# Replacements in a minibinder against a bacterial phage protein

Target, a phage protein from bacteria (possibly a single domain of it): MNTYVITFQALNTKKEKITCSAFVHSETLFLAVHSFEDKNRGRGYVITSVSELLSEELTAKNSLKKNINFWFNECGLSKSEVINEVINWKNFAYTLKELEEAKNEAIRELRS

Starting binder, 88 residues: SLKRLKKKIKELRGKIAEAEKEEEEGEVPDEVIEDKLNEYFDGLLDVNEQLVEAKKKATSEEEKSEIIQLIMIVFNMIVTVRELLEEL

All structures and outcomes here came from computation, and none was measured by experiment.

## Step 1

For predicted binding to the target, F41->N + I68->Q + I78->F was harmful. Binder I68, on helix 3, had rested against target F23 and L53, while binder F41 and I78 had only grazed the target. The variant could not be placed reliably. A polar glutamine may have suited that hydrophobic patch poorly, but the three effects were not separated. The starting design remained the incumbent.

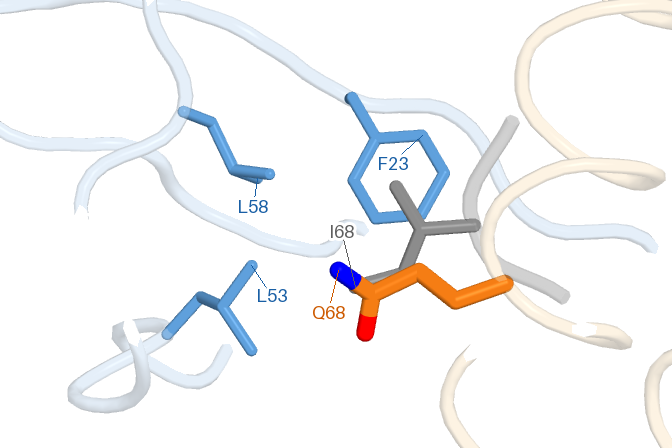
I68->Q beside target F23, L53 and L58, with the old side chain gray, the new one orange and target residues blue. Dashes in these pictures mark polar contacts in a single prediction; the text counts only contacts that most of the models share.

## Step 2

With F75->V, binding was predicted to be compromised. Binder F75, on helix 3, had lain against target F8 and A22, and the valine variant had no dependable binding mode. A short, branched side chain probably could not fill the space occupied by the aromatic ring. F75 was kept.

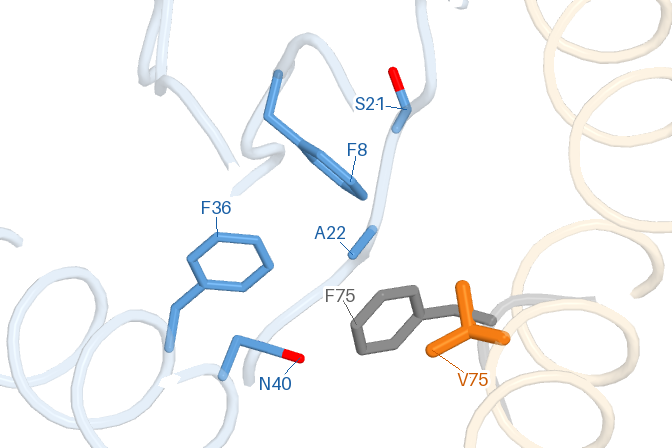
F75->V among target F8, A22 and F36.

## Step 3

The predicted affinity class for R82->N was greatly improved. Binder R82, late in helix 3, had hydrogen-bonded to target N40 and Y45, but had also held its positive charge near target R43. Asparagine kept a bond to Y45 and the contact with R43, adding a backbone hydrogen bond with the latter. Relief of charge repulsion was a likely reason for the gain.

Elsewhere, binder K6 and R13 gained salt bridges to target E74 and E81, respectively, while binder I9 lost contact with target F70, and binder K10 with target E74. This variant became the incumbent.

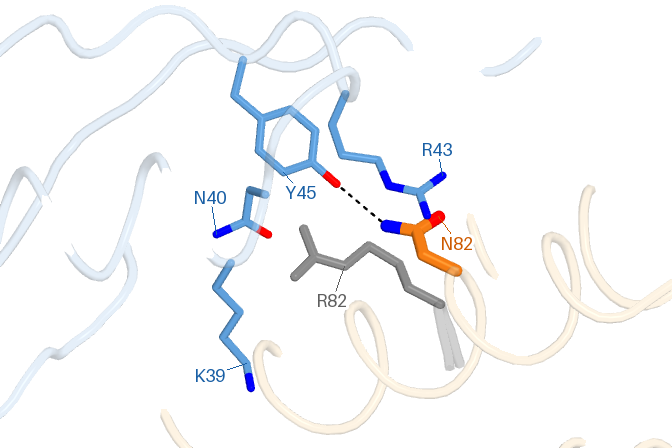
R82->N with target K39, N40, R43 and Y45.

## Step 4

For modelled binding, F41->N + E66->F + F75->L was strongly detrimental. Binder E66, on helix 3, had touched target F70 near the like charge of target E74, and binder F75 had nestled among target F8, A22 and F36. No trustworthy complex emerged. Losing the rings at 41 and 75 may have outweighed any charge relief, though no replacement could be blamed individually. The incumbent stayed.

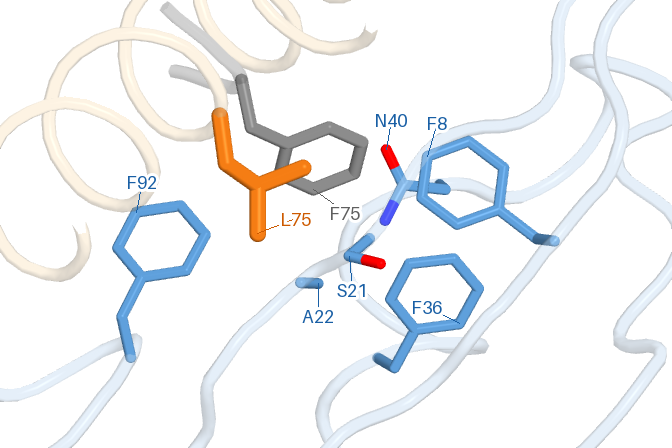
F75->L with target F8, A22, F36 and F92.

## Step 5

When V79->I was introduced, the computed verdict for binding was essentially no change. Both side chains at this helix 3 position leaned against target K39, so the extra carbon seemed to fit without finding a new partner. The incumbent kept valine.

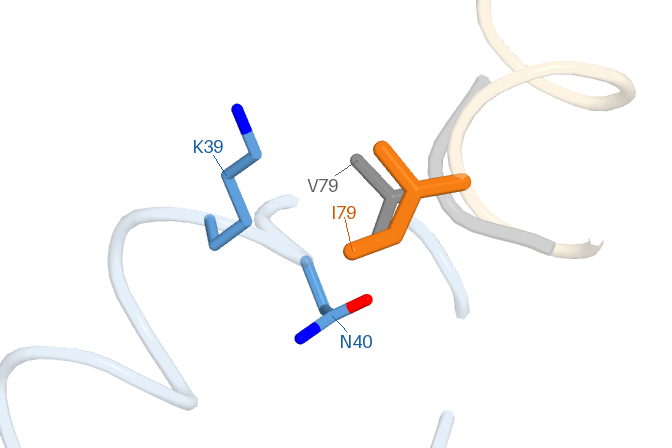
V79->I beside target K39 and N40.

## Step 6

Introduced into the incumbent, F41->I was a setback for predicted binding. Binder F41, on helix 2, had brushed target L11, N12, T13 and Y45, whereas isoleucine only skimmed Y45. Binder E86 also lost its contact and salt bridge with target R43. The ring may have helped seat this edge of the binder, although its light contacts did not fully explain the loss. F41 stayed.

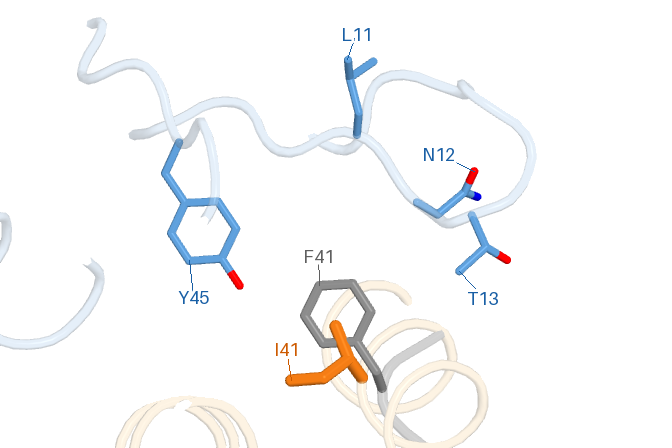
F41->I with target L11, N12, T13 and Y45.

## Step 7

For expected binding, K10->W + I68->W + I71->Y was very harmful. Binder K10, on helix 1, had touched target G76. On helix 3, I68 had met target F23 and L53, and binder I71 had met target S21 and F23. The variant's placement was uncertain. Two bulky aromatics may have crowded the surface around F23, but their effect was not isolated. None was retained.

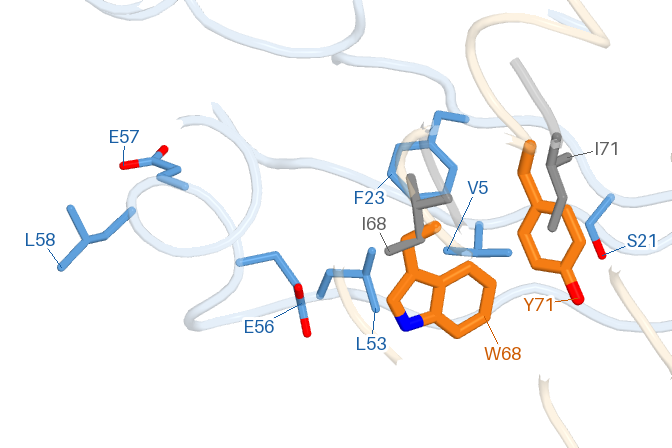
I68->W + I71->Y near target S21, F23, L53 and L58.

## Step 8

With D42->R, binding was predicted to be severely compromised. Binder D42, on helix 2, had fitted against target N12 and T13, hydrogen-bonding to both the backbone and side chain of T13. Arginine still touched T13 but made neither bond. The binder shifted, and its N38 and L45 lost contact with target T13 and N12, respectively. This site appeared to favor a short hydrogen-bond acceptor over a long, positive donor. D42 was kept.

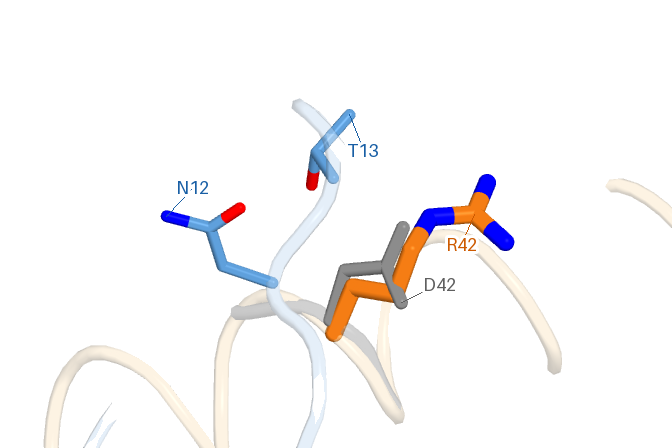
D42->R beside target N12 and T13, with the old binder laid onto the new pose.

## Step 9

The computed affinity class for R13->H + E49->Q + V79->I was greatly improved. On helix 1, histidine traded the arginine's contact with target L77 and salt bridge to target E81 for a hydrogen bond to target E85. On helix 2, Q49 stayed against target I18 and added a bond to the backbone of target T19, plausibly because an amide can donate a hydrogen bond where a carboxylate cannot. Binder I79 met target F92, where valine had met target K39.

The binder also shifted, gaining a bond from its S65 to target K66 and losing the salt bridge from its E62 to that lysine. V79->I alone had been neutral, so the gain probably required at least one of the other replacements. All three were carried forward in the new incumbent.

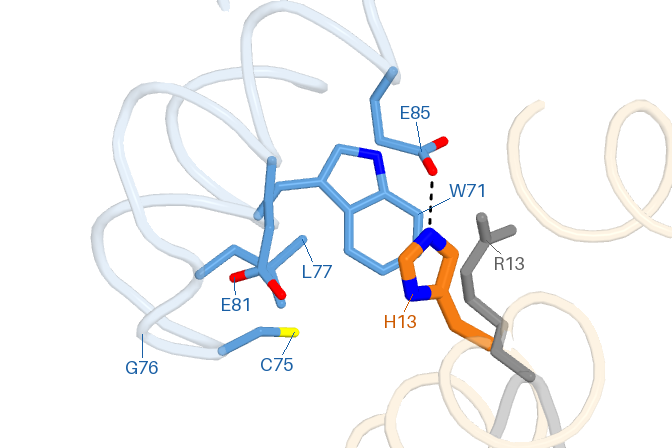
R13->H with target L77, E81 and E85.

## Step 10

For predicted binding, K55->Q + L70->V + M72->R was strongly detrimental. Binder Q55 made only a glancing contact with target F23, and shortening binder L70 removed its contact with target F70. Binder R72 kept methionine's partners, target F23 and L58, and bonded to target Y94, but binder S65 lost its bond to target K66. Lost packing and a charge beside hydrophobic residues could both have contributed. The incumbent was unchanged.

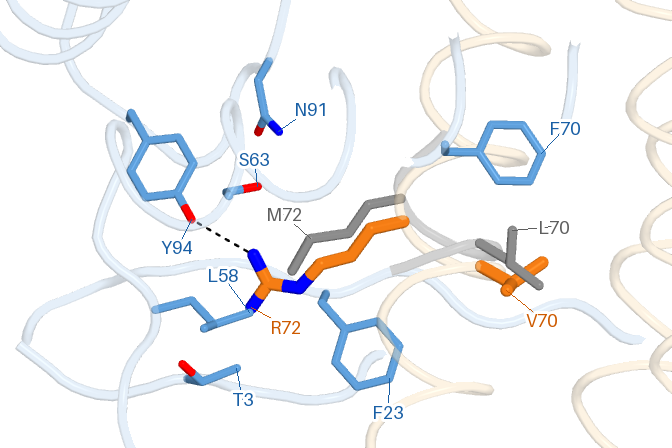
M72->R + L70->V with target F23, L58, F70 and Y94.

## Step 11

When Q69->N was introduced, the modelled verdict for binding was no appreciable change. The shorter amide on helix 3 still lay against target K66, but hydrogen-bonded to target N67 instead of the K66 backbone. One bond apparently compensated for the other. Q69 was kept.

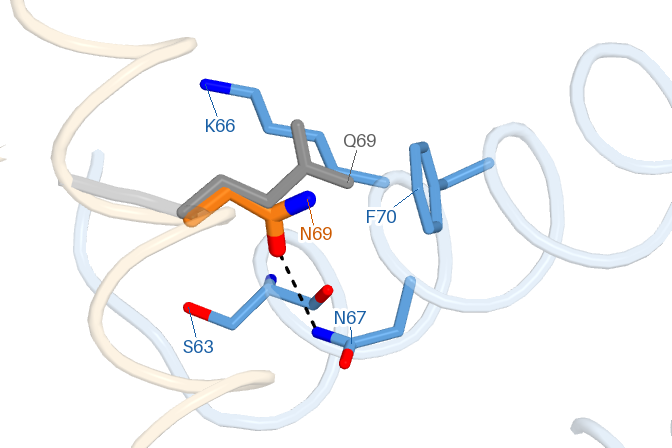
Q69->N among target S63, K66, N67 and F70.

## Step 12

Introduced into the incumbent, K10->Y was a setback for expected binding. Binder K10 had touched target C75 and hydrogen-bonded to its backbone, whereas tyrosine kept only the contact. A flexible, positive side chain probably suited the exposed carbonyls at this target helix end better than a ring did. K10 stayed.

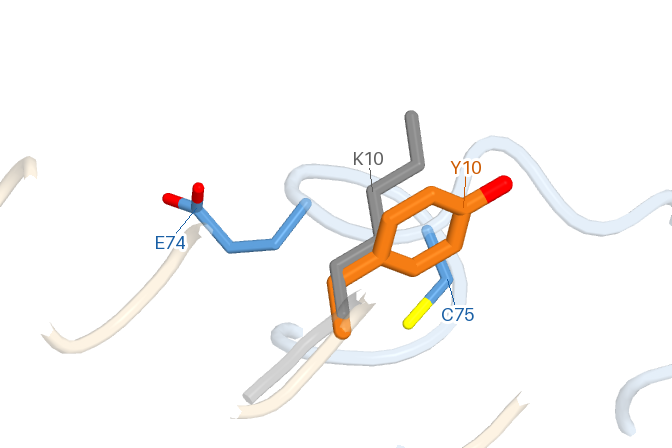
K10->Y beside target E74 and C75.

## Step 13

For computed binding, N48->V was very harmful. Binder N48, on helix 2, had sat against target C20 and bonded to the backbone of target S21. With valine, no reliable complex was obtained. Its side chain cannot hydrogen-bond, which suggested that the polar link to this strand helped position the binder. N48 was retained.

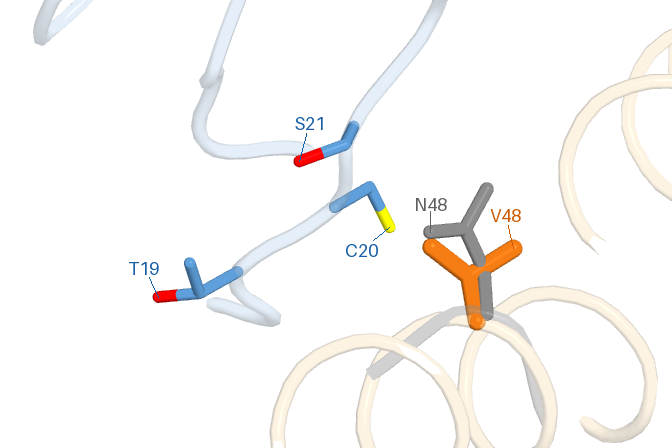
N48->V near target T19, C20 and S21, with the variant laid onto the earlier design's pose.

## Step 14

With H13->W + D42->N + Q69->D, binding was predicted to be severely compromised. Binder W13 touched target L77 but lacked histidine's bond to target E85. Binder N42 preserved the bonds to target T13 while losing contact with target N12. Binder D69 exchanged a bond to the target K66 backbone for a salt bridge with that lysine and a bond to target S63. Binder Q49 also lost its bond to target T19. The new interactions apparently did not offset these scattered losses, and the incumbent stayed.

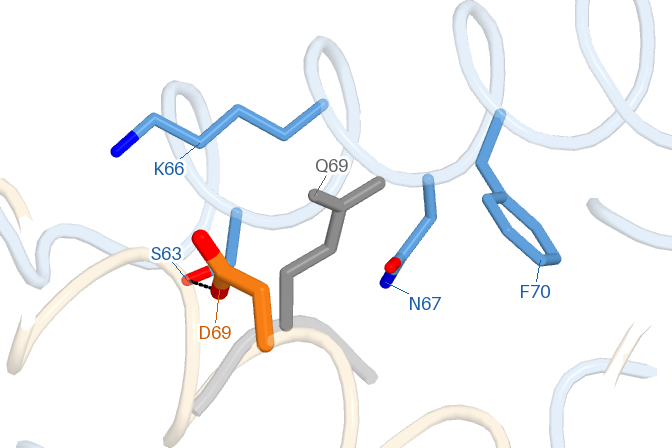
Q69->D with target S63, K66, N67 and F70.

## Step 15

The predicted affinity class for E86->D was essentially unaltered. Near the end of binder helix 3, aspartate kept the salt bridge to target R43 but lost glutamate's packing against it, which seemed to matter little. E86 was kept.

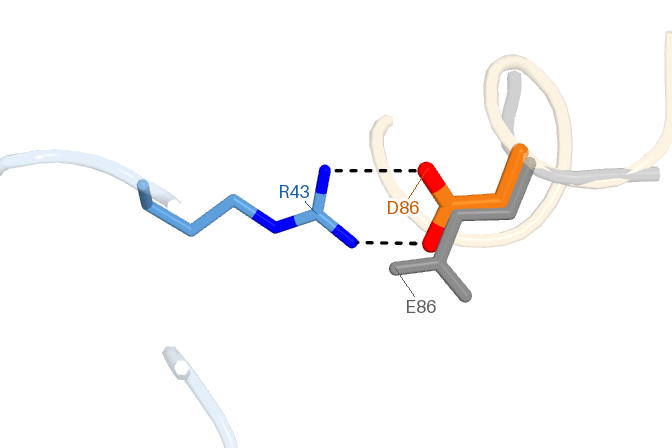
E86->D beside target R43.

## Step 16

For modelled binding, K6->V + D42->T + N82->E was strongly detrimental. Binder K6 had touched target F70 and formed a salt bridge with target E74, while binder D42 and N82 had bonded to target T13 and Y45, respectively. The variant could not be positioned with confidence. Disturbing polar contacts on all three helices may have been too much, though the individual effects remained unknown. None was carried forward.

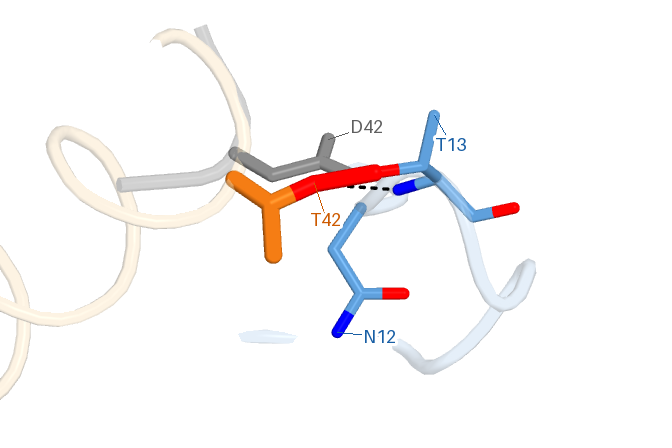
D42->T with target N12 and T13.

## Step 17

When M72->K + M77->A + E86->Q was introduced, the computed verdict for binding was impairment. Binder K72 stayed against target F23 and formed a salt bridge with target E56, but lost target L58. Binder position 77 had no persistent target contact before or after, and binder Q86 only grazed target R43, without a salt bridge. As in step 10, a charge at 72 was a plausible but unisolated cause. The incumbent stayed.

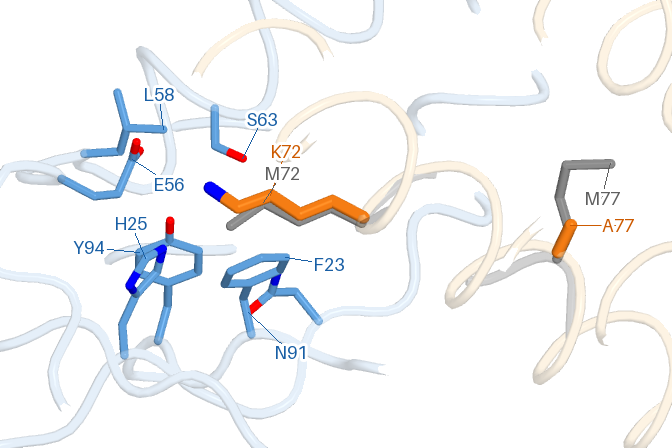
M72->K + M77->A with target F23, E56 and L58.

## Step 18

Introduced into the incumbent, E86->R was a roughly neutral change for predicted binding. Arginine gave up the salt bridge to target R43 and bonded to the backbones of target K39 and R41. Other contacts were traded too: binder F41 reached target R43, while binder I79 left target F92. The salt bridge therefore seemed replaceable. The replacement was not adopted.

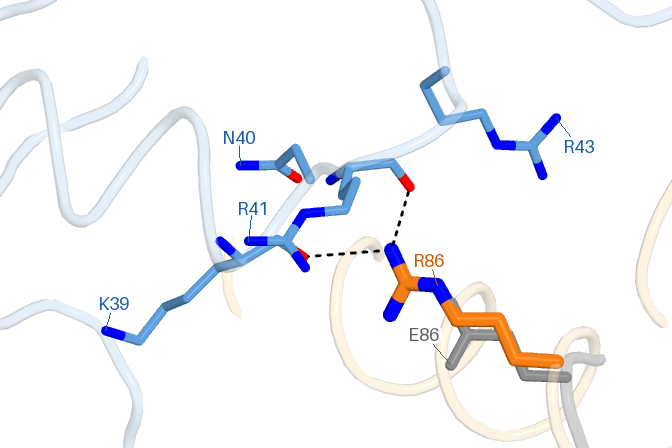
E86->R among target K39, N40, R41 and R43.

## The final design

The best design was the incumbent from step 9, carrying R13->H + E49->Q + V79->I + R82->N. It was predicted to bind far better than the start, and its interface was modelled with confidence.

Final sequence: SLKRLKKKIKELHGKIAEAEKEEEEGEVPDEVIEDKLNEYFDGLLDVNQQLVEAKKKATSEEEKSEIIQLIMIVFNMIITVNELLEEL

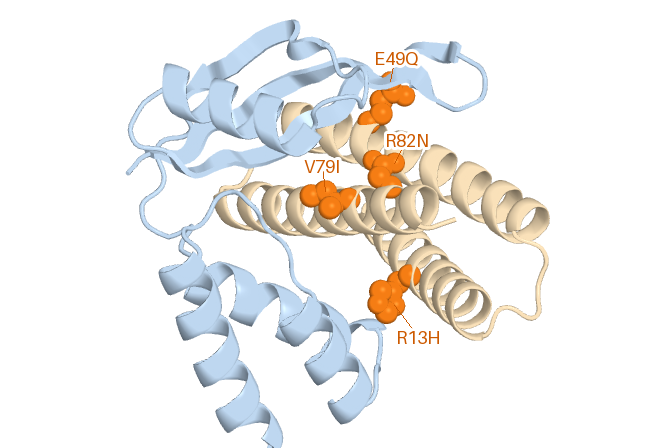
The whole final complex, with the target pale blue, the binder pale orange and side chains that differ from the start as orange spheres.

## What this target wants from a binder

The predictions favored a hydrophobic face on binder helix 3, with an aromatic F75 against target F8, A22, F36 and F92. Binder I68, I71 and M72 covered target F23, binder L70 and I73 met target F70, and binder I79 met target F92. Valine at 75 was disfavored on its own. Glutamine at 68, large rings at 68 and 71, and positive charges at 72 also looked worth avoiding, but were tested only in combinations.

On helix 2, the predictions favored short polar side chains that reached the target backbone: binder D42 at target T13, and binder N48 at target S21. Arginine at 42 and valine at 48 each carried a large predicted cost. Phenylalanine was preferred to isoleucine at 41 despite its light contacts.

Around the edges, the predictions favored neutral asparagine over arginine at binder 82, beside target R43, and lysine over tyrosine at binder 10, beside target C75. Binder H13 and Q49, bonding to target E85 and T19, were favored as a set with I79. Binder 69 accepted either amide, and 86 tolerated either charge. A new hydrogen bond or salt bridge was no guarantee of better predicted binding when existing contacts were lost along with it.